Interviewer: The target is a putative transcriptional regulator from Candidatus Accumulibacter.

Target sequence: MSILIVDDSAVVRGMLREMLAKIEGAEVVGEFESPAPAIESIRNHPPDVVLLDIQLVNGSGLEVLRAVSTEHPDVKVMVFTNFAEPVYRRRCLEAGAYAFYDKKSDLHALRQALQGLASF

Starting minibinder: MSFKERFTALSYDLDRRVEAGEITLAEAIRQLAEFGARELAKGTLTPDEIPFMRQAFKVFVFDVGWKDRRRRAQ

Folding the sequences together gives this model.
Amino acid sequence: MSILIVDDSAVVRGMLREMLAKIEGAEVVGEFESPAPAIESIRNHPPDVVLLDIQLVNGSGLEVLRAVSTEHPDVKVMVFTNFAEPVYRRRCLEAGAYAFYDKKSDLHALRQALQGLASF
Amino acid sequence: MSFKERFTALSYDLDRRVEAGEITLAEAIRQLAEFGARELAKGTLTPDEIPFMRQAFKVFVFDVGWKDRRRRAQ
């Protein structure tokens, strides 16, 4: 199961790498801090999963979500963000996100979901 | 209604009006920005409402713009 990380926090990316290293069958195939290079990488080599923060420095993670949902509907976009207000959740799910996780409370749920996906 | 609810309600109304061709994207962005500026000027926004507004505005500009461009390309 190939996983691409889009998050502009080095601390968060480091934590995600450590979590994923403990999941058999999961492989981090790329890490990006902004929408444009992430979208280009996905176009060239679509991963199985994108772990996506909506809050990015040079744009919004919604840019990645819209591009992927339109161009690569088999890619699972799993949103992992600090901005879990209902408006963000609703827009992400309407845009085709596979799941939405709040960084403040949902790390365990994210880990369990990734373990489940990797077991198949 | 809370500020977050009022901002969200306006953003959805503007989104619908752009989709219907009643206003342009530029007019919708202007109206949402003016609402935000008036609320800031009141000095009543809480510390969490300012970051909410900034992020929600960025999402609005991108997403409504993205949908508008796709409609025009068809």

Designer: Every structure here, and every effect of a sequence change, is inferred by computation rather than measured.

Interviewer: The first mutant combines Y12R and F52H. Binder Y12 rests against target R90, while binder F52 touches target E85 and V87 and makes a backbone hydrogen bond to target Y88. Does the pair undermine what the starting design does well?

Designer: Yes, it is predicted to undermine binding, and no reliable bound arrangement emerges. Arginine may be repelled by target R90, and histidine offers less nonpolar surface, but either could be responsible.

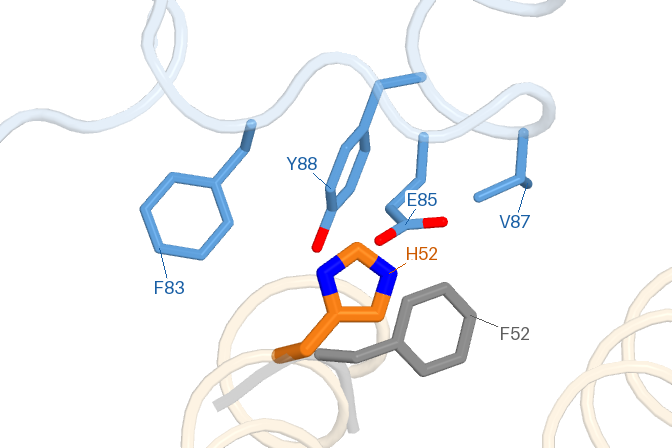
Binder mutation F52H beside target F83, E85, V87 and Y88, with the old side chain gray, the new one orange and target residues blue. The close-ups each come from a single predicted structure, whose polar contacts are dashed; the text follows the consensus of the predictions, so the two can differ.

Interviewer: Binder D15 only grazes target R91. What does D15S do to binding?

Designer: It weakens predicted binding and leaves the binder's placement uncertain. Serine removes a negative charge near an arginine, so that attraction may matter more than the faint contact suggests.

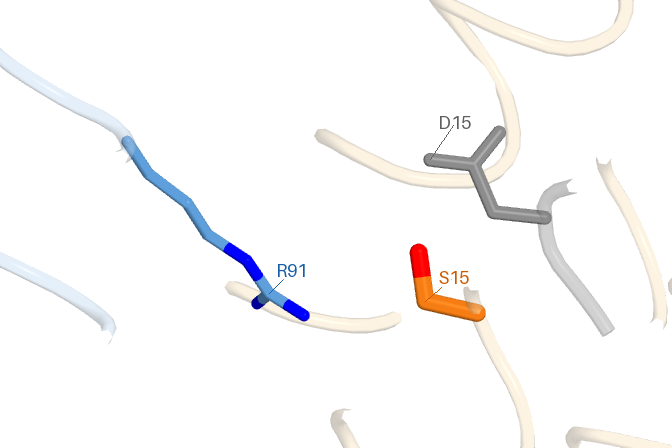
Binder mutation D15S near target R91.

Interviewer: Next are T8N and F60M. Binder T8 lies against target V87, and binder F60 brushes target R91. I'm worried these might wreck binding. Should I be?

Designer: Yes, binding is predicted to worsen, with no dependable picture of the complex. Asparagine lacks the methyl group that threonine can offer a valine, though I can't separate that from losing the ring at binder position 60.

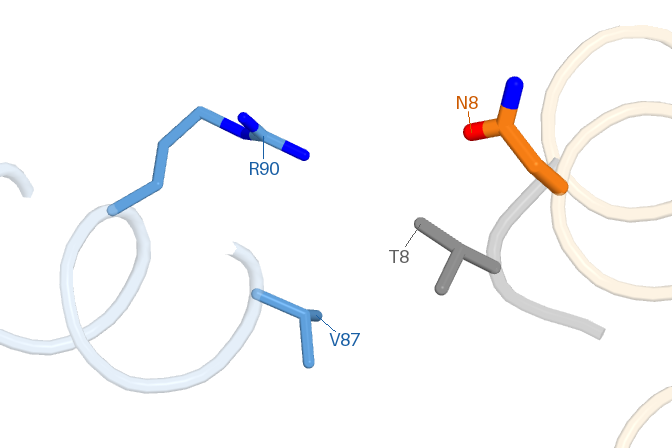
Binder mutation T8N with target V87 and R90.

Interviewer: Binder W66 leans on target R66. Tell me if W66S compromises binding.

Designer: Yes, predicted binding is compromised, and the binder finds no convincing position. Tryptophan gives an arginine a broad aromatic face to lie along, which serine is presumably too small to replace.

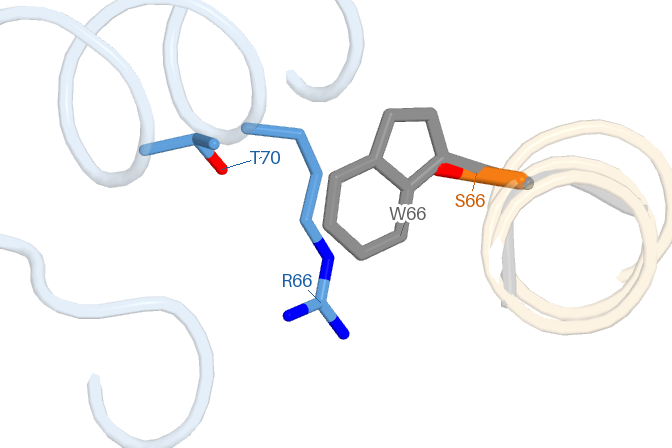
Binder mutation W66S with target R66 and T70.

Interviewer: Binder K58 hydrogen-bonds to the backbone of target G59, and binder F62 sits against target L62, E63 and R66. Before I put K58Y with F62I on the order sheet, does the pair hurt binding?

Designer: Yes, binding is expected to suffer, and the modelled complex becomes unreliable. Tyrosine may not reproduce the lysine's hydrogen bond, and branched isoleucine may fit poorly where a flat ring sat. Either could account for it.

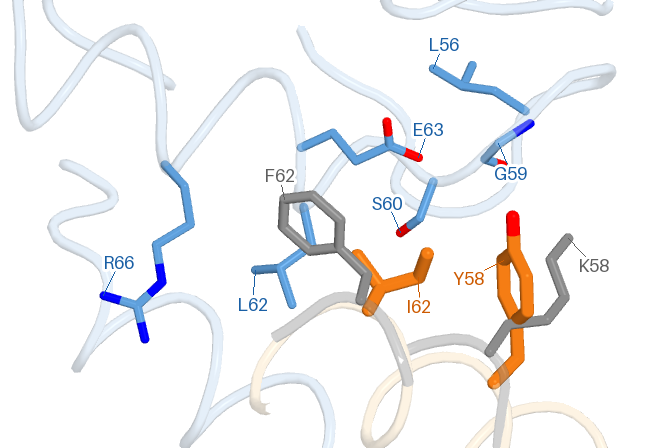
Binder mutations F62I and K58Y with target G59, L62, E63 and R66.

Interviewer: Back to binder Y12, on the first helix against target R90. Does Y12L reduce binding?

Designer: No, it increases predicted binding, and this becomes the working design. The leucine settles against target V87, plausibly a good match of two nonpolar side chains. Binder F52 trades target V87 for side-chain packing with target F83 and Y88. Binder Q55 leaves target Y88 and gains a hydrogen bond to the backbone of target I54, so the benefit may be spread across the interface.

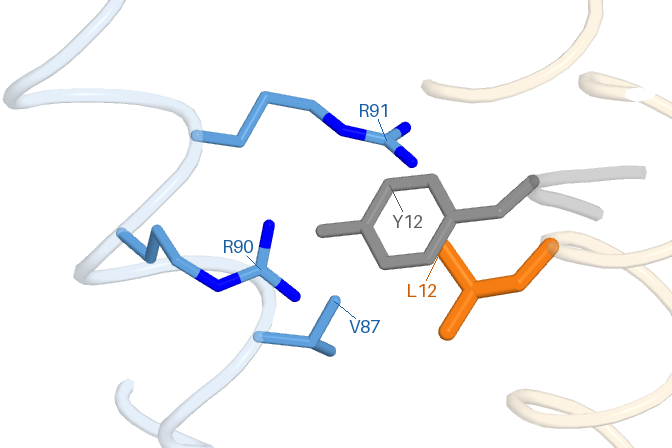
Binder mutation Y12L with target V87, R90 and R91.

Interviewer: Binder F62 still touches target L62, E63 and R66. Does F62Y undermine what the working design already does well?

Designer: Yes, predicted binding falls sharply, and no trustworthy arrangement remains. The only addition is a hydroxyl, which suggests the site has no room for it or buries it without a hydrogen-bond partner.

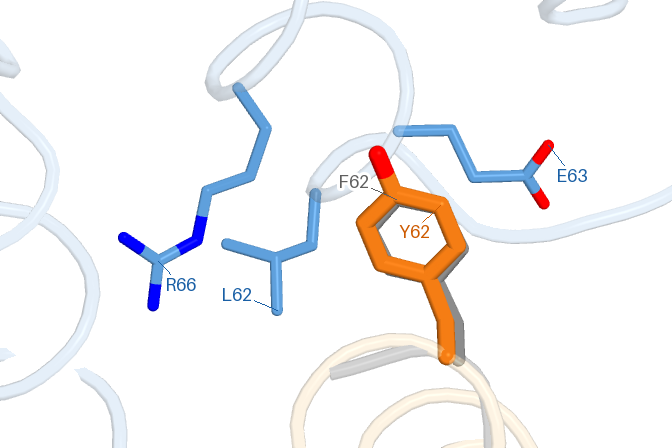
Binder mutation F62Y with target L62, E63 and R66.

Interviewer: Now K58Y comes with D63E. Binder K58 hydrogen-bonds to the target backbone at L56, V57 and G59. Binder D63 touches target L62 and forms a salt bridge with target R66. What does this pair do to binding?

Designer: It greatly weakens predicted binding, leaving the docking unresolved. Glutamate keeps the charge but reaches farther, which could misalign the salt bridge. Tyrosine also removes an amine well suited to backbone carbonyls, so the cause stays open.

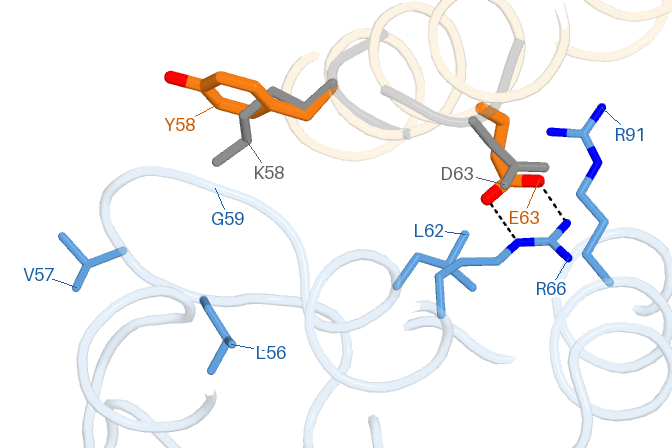
Binder mutations D63E and K58Y with target L56, V57, G59, L62 and R66.

Interviewer: Binder Q55, on the third helix, hydrogen-bonds to the backbone of target I54 and L56 and contacts target Q55 and F83. I'm worried Q55M might wreck binding. Should I be?

Designer: No, it is predicted to enhance binding, and it joins Y12L in the working design. Methionine keeps the contacts with target Q55 and F83 but gives up the hydrogen bonds, and binder K58 loses its bond to target V57. A flexible nonpolar chain beside that phenylalanine seems to be worth more than those polar links.

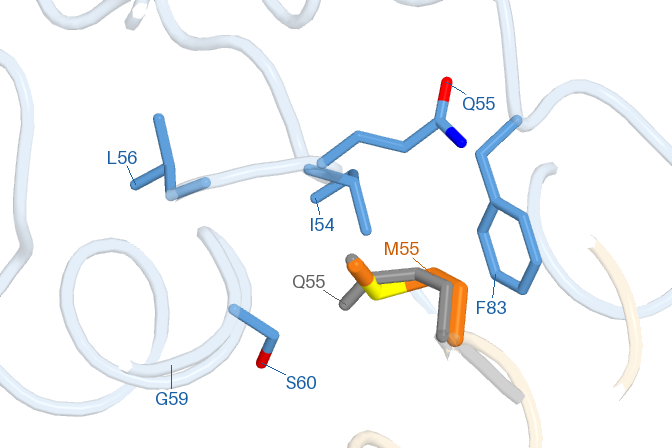
Binder mutation Q55M with target I54, Q55, L56 and F83.

Interviewer: Binder K58 now makes only glancing contact with target L56 and G59. Tell me if K58D compromises binding.

Designer: Yes, severely, in the prediction. The aspartate has no stable target contact, and binder F52 loses its packing with target Y88. Binder D15 and D63 gain salt bridges to target R91, though binder K67 also approaches that positive charge. The contacts don't fully explain so large a loss, but a negative charge may suit the nearby backbone carbonyls poorly.

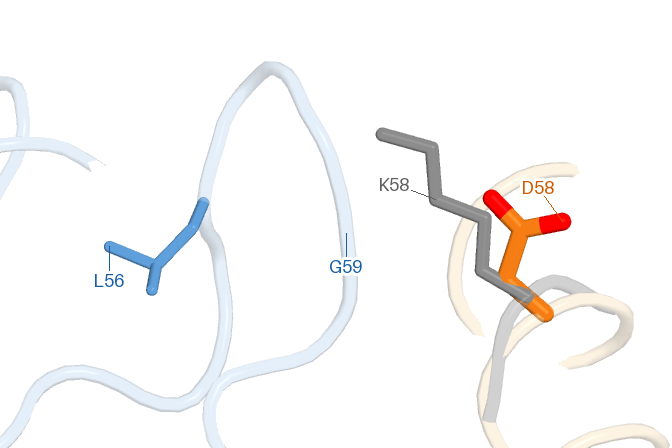
Binder mutation K58D with target L56 and G59.

Interviewer: Binder P47 sits in a loop with no lasting target contact. Before I order P47E, does it hurt binding?

Designer: No, it is predicted to be essentially neutral. The glutamate doesn't engage the target either, which probably explains the tolerance. The working design keeps its proline.

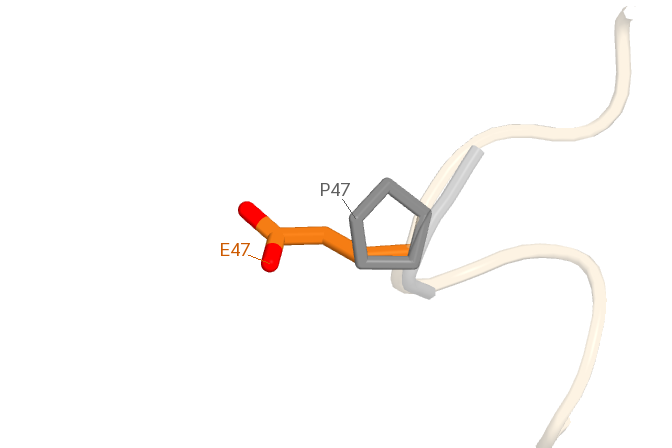
Binder mutation P47E, with no target residue close enough to show.

Interviewer: Take F62V with K67L. Binder F62 lies against target L62, E63 and R66, and binder K67 just reaches target R66. Does this mutant reduce binding?

Designer: Yes, it reduces predicted binding drastically, and the binder has no clear placement. Valine probably leaves much of the ring's space empty, although the leucine could contribute too.

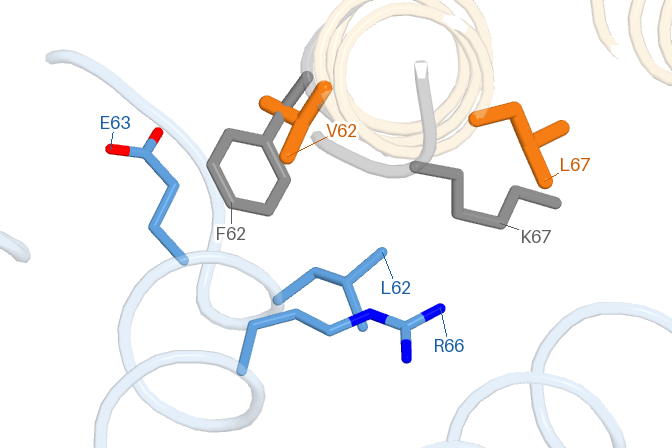
Binder mutations F62V and K67L with target L62, E63 and R66.

Interviewer: Next, K4E and F52Q. Binder K4 forms a salt bridge with target E85, and binder F52 nestles against target F83, E85 and Y88. Do these undermine the working design?

Designer: Yes, the predicted damage is large. Binder E4 now puts a negative charge against target E85, and binder Q52 only skims the phenylalanine's former partners. Binder L12 also slips from target V87 to R90. Repulsion and lost packing are both plausible causes, and a new salt bridge from binder D15 to target R91 doesn't compensate.

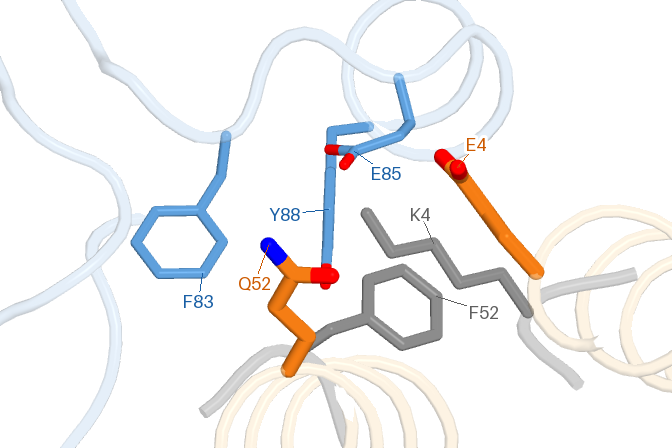
Binder mutations F52Q and K4E with target F83, E85 and Y88.

Interviewer: Binder Q31, on the second helix, has no regular contact with the target. What does Q31R do to binding?

Designer: Nothing notable; predicted binding holds steady. The arginine also stays clear of the target, so its charge likely has little to act on. It isn't carried forward.

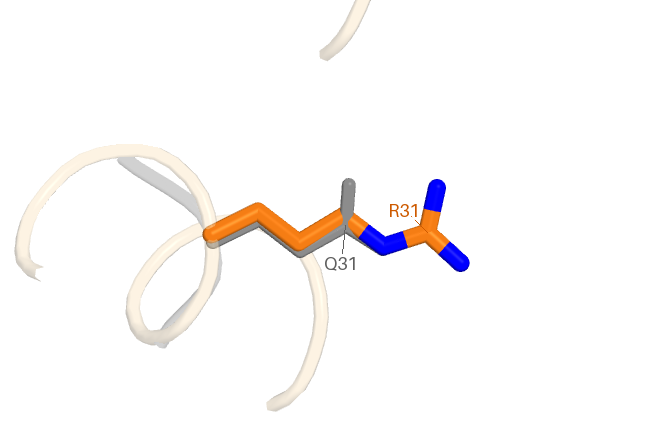
Binder mutation Q31R, with no target residue near enough to draw.

Interviewer: K4L and F62Q change the binder lysine paired with target E85 and the binder ring against target L62, E63 and R66. Should I worry that they wreck binding?

Designer: Yes, binding is predicted to be far worse, with no credible bound structure. Leucine cannot form the salt bridge, and glutamine puts a polar group beside the target's leucine. I can't divide the loss between them.

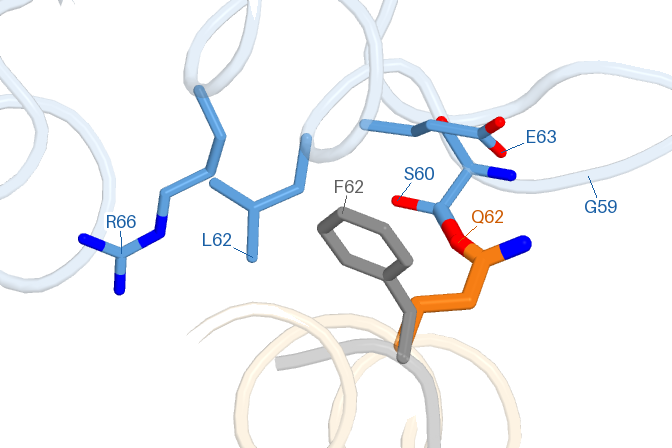
Binder mutation F62Q with target S60, L62, E63 and R66.

Interviewer: Binder A56 sits against target Y88, and binder K67 lightly touches target R66. Tell me if A56Y with K67L compromises binding.

Designer: Yes, predicted binding is heavily compromised. The tyrosine touches target V87, Y88 and R91 and hydrogen-bonds to the latter two, while the leucine still only grazes target R66. But the binder shifts: its F52 and V59 lose target F83, its L12 loses target V87, and its D48 nears the like charge of target E85. The bulky ring may be displacing the helix, though K67L could share the responsibility.

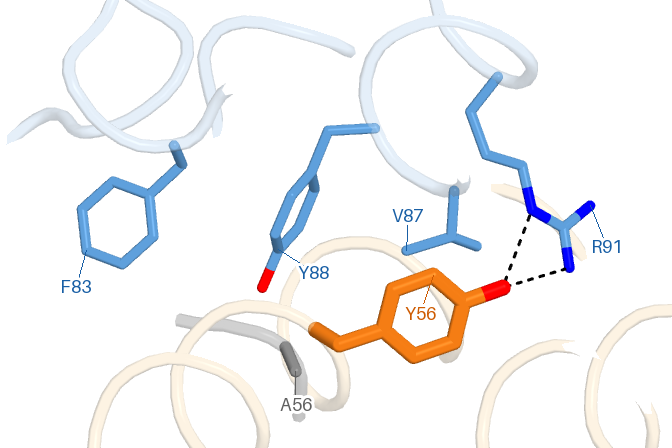
Binder mutation A56Y with target F83, V87, Y88 and R91.

Interviewer: F52M and F62D replace two binder rings, the first against target F83, E85 and Y88, the second against target L62, E63 and R66. Before I order that mutant, does it hurt binding?

Designer: Yes, binding is expected to suffer badly, and where the binder sits becomes unclear. Aspartate would bring a negative charge beside target E63, and methionine lacks a flat aromatic face. Neither effect is isolated here.

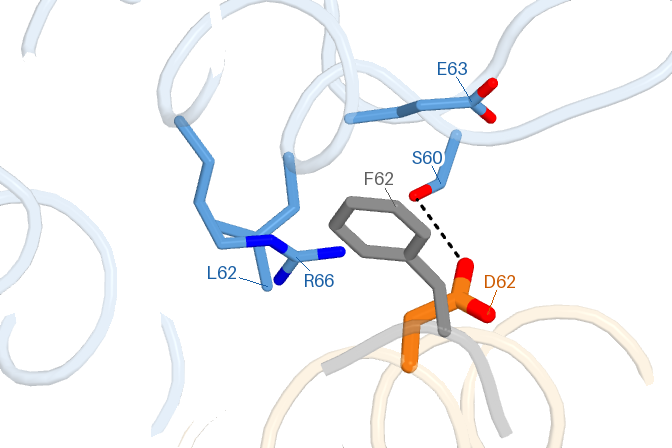
Binder mutation F62D with target S60, L62, E63 and R66.

Interviewer: Now L12F with P47E. Binder L12 contacts target V87, and binder P47 remains away from the target. Does the combination reduce binding?

Designer: No, it greatly increases predicted binding, and both mutations enter the working design. Binder F12 spans target V87, R90 and R91, while binder E47 makes no steady contact. Binder D15 gains a salt bridge to target R91, and binder F52 regains target V87 and the backbone bond to Y88, though binder F52 and V59 lose target F83.

Since P47E alone is neutral, the phenylalanine is the likely source. It may combine leucine's nonpolar contact with a ring that suits the arginines, without the starting tyrosine's hydroxyl to accommodate.

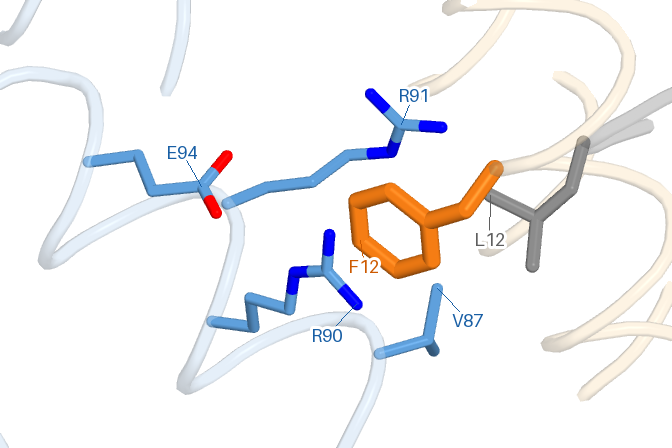
Binder mutation L12F with target V87, R90, R91 and E94.

Interviewer: Binder K67 rests on target R66, close to the positive charges of both that residue and target R91. Does K67Y undermine the working design?

Designer: Yes, predicted binding drops steeply, and the complex is no longer modelled with confidence. Removing a like charge might seem helpful, and the contacts don't explain the result. A rigid ring may simply fit worse than a flexible lysine.

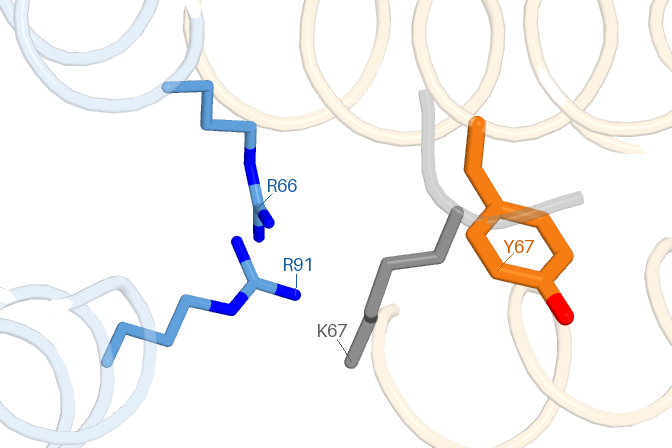
Binder mutation K67Y with target R66 and R91.

Interviewer: Which design comes out best overall?

Designer: The one carrying Y12F, P47E and Q55M relative to the start. Its interface is modelled confidently, and its predicted binding is far better.

Final sequence: MSFKERFTALSFDLDRRVEAGEITLAEAIRQLAEFGARELAKGTLTEDEIPFMRMAFKVFVFDVGWKDRRRRAQ

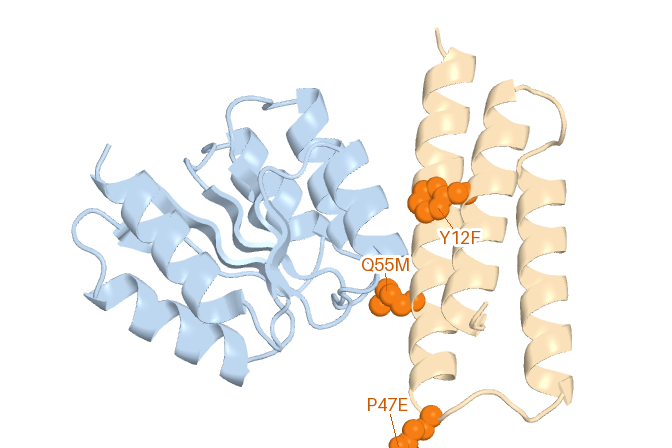
The whole final complex, with the target pale blue, the binder pale orange and the side chains that differ from the start as orange spheres.

Interviewer: What does this target want from a binder?

Designer: The predictions favor nonpolar packing from the binder's first and third helices around target V87 and Y88. That means phenylalanine at binder position 12 and methionine at 55, which ends up against target I54, Q55, F83 and Y88. Binder T8, F52, A56 and V59 complete that surface, though the evidence for keeping them comes from paired mutations or contacts alone. Farther along, the predictions favor binder F62 against target L62, E63 and R66, and binder W66 over that same arginine.

Complementary charges flank the packing: binder K4 with target E85, binder D15 with target R91, and binder D63 with target R66 and R91. Lysine is also preferred at binder positions 58 and 67, for less evident reasons, while positions 31 and 47 tolerate the changes tried.

The predictions argue against shrinking binder W66, removing the charge of binder D15, or putting aspartate at binder position 58 or tyrosine at 67, and more tentatively against bulk at 56. Every mutant that replaces binder F62 is predicted to bind worse, even the one that only adds a hydroxyl.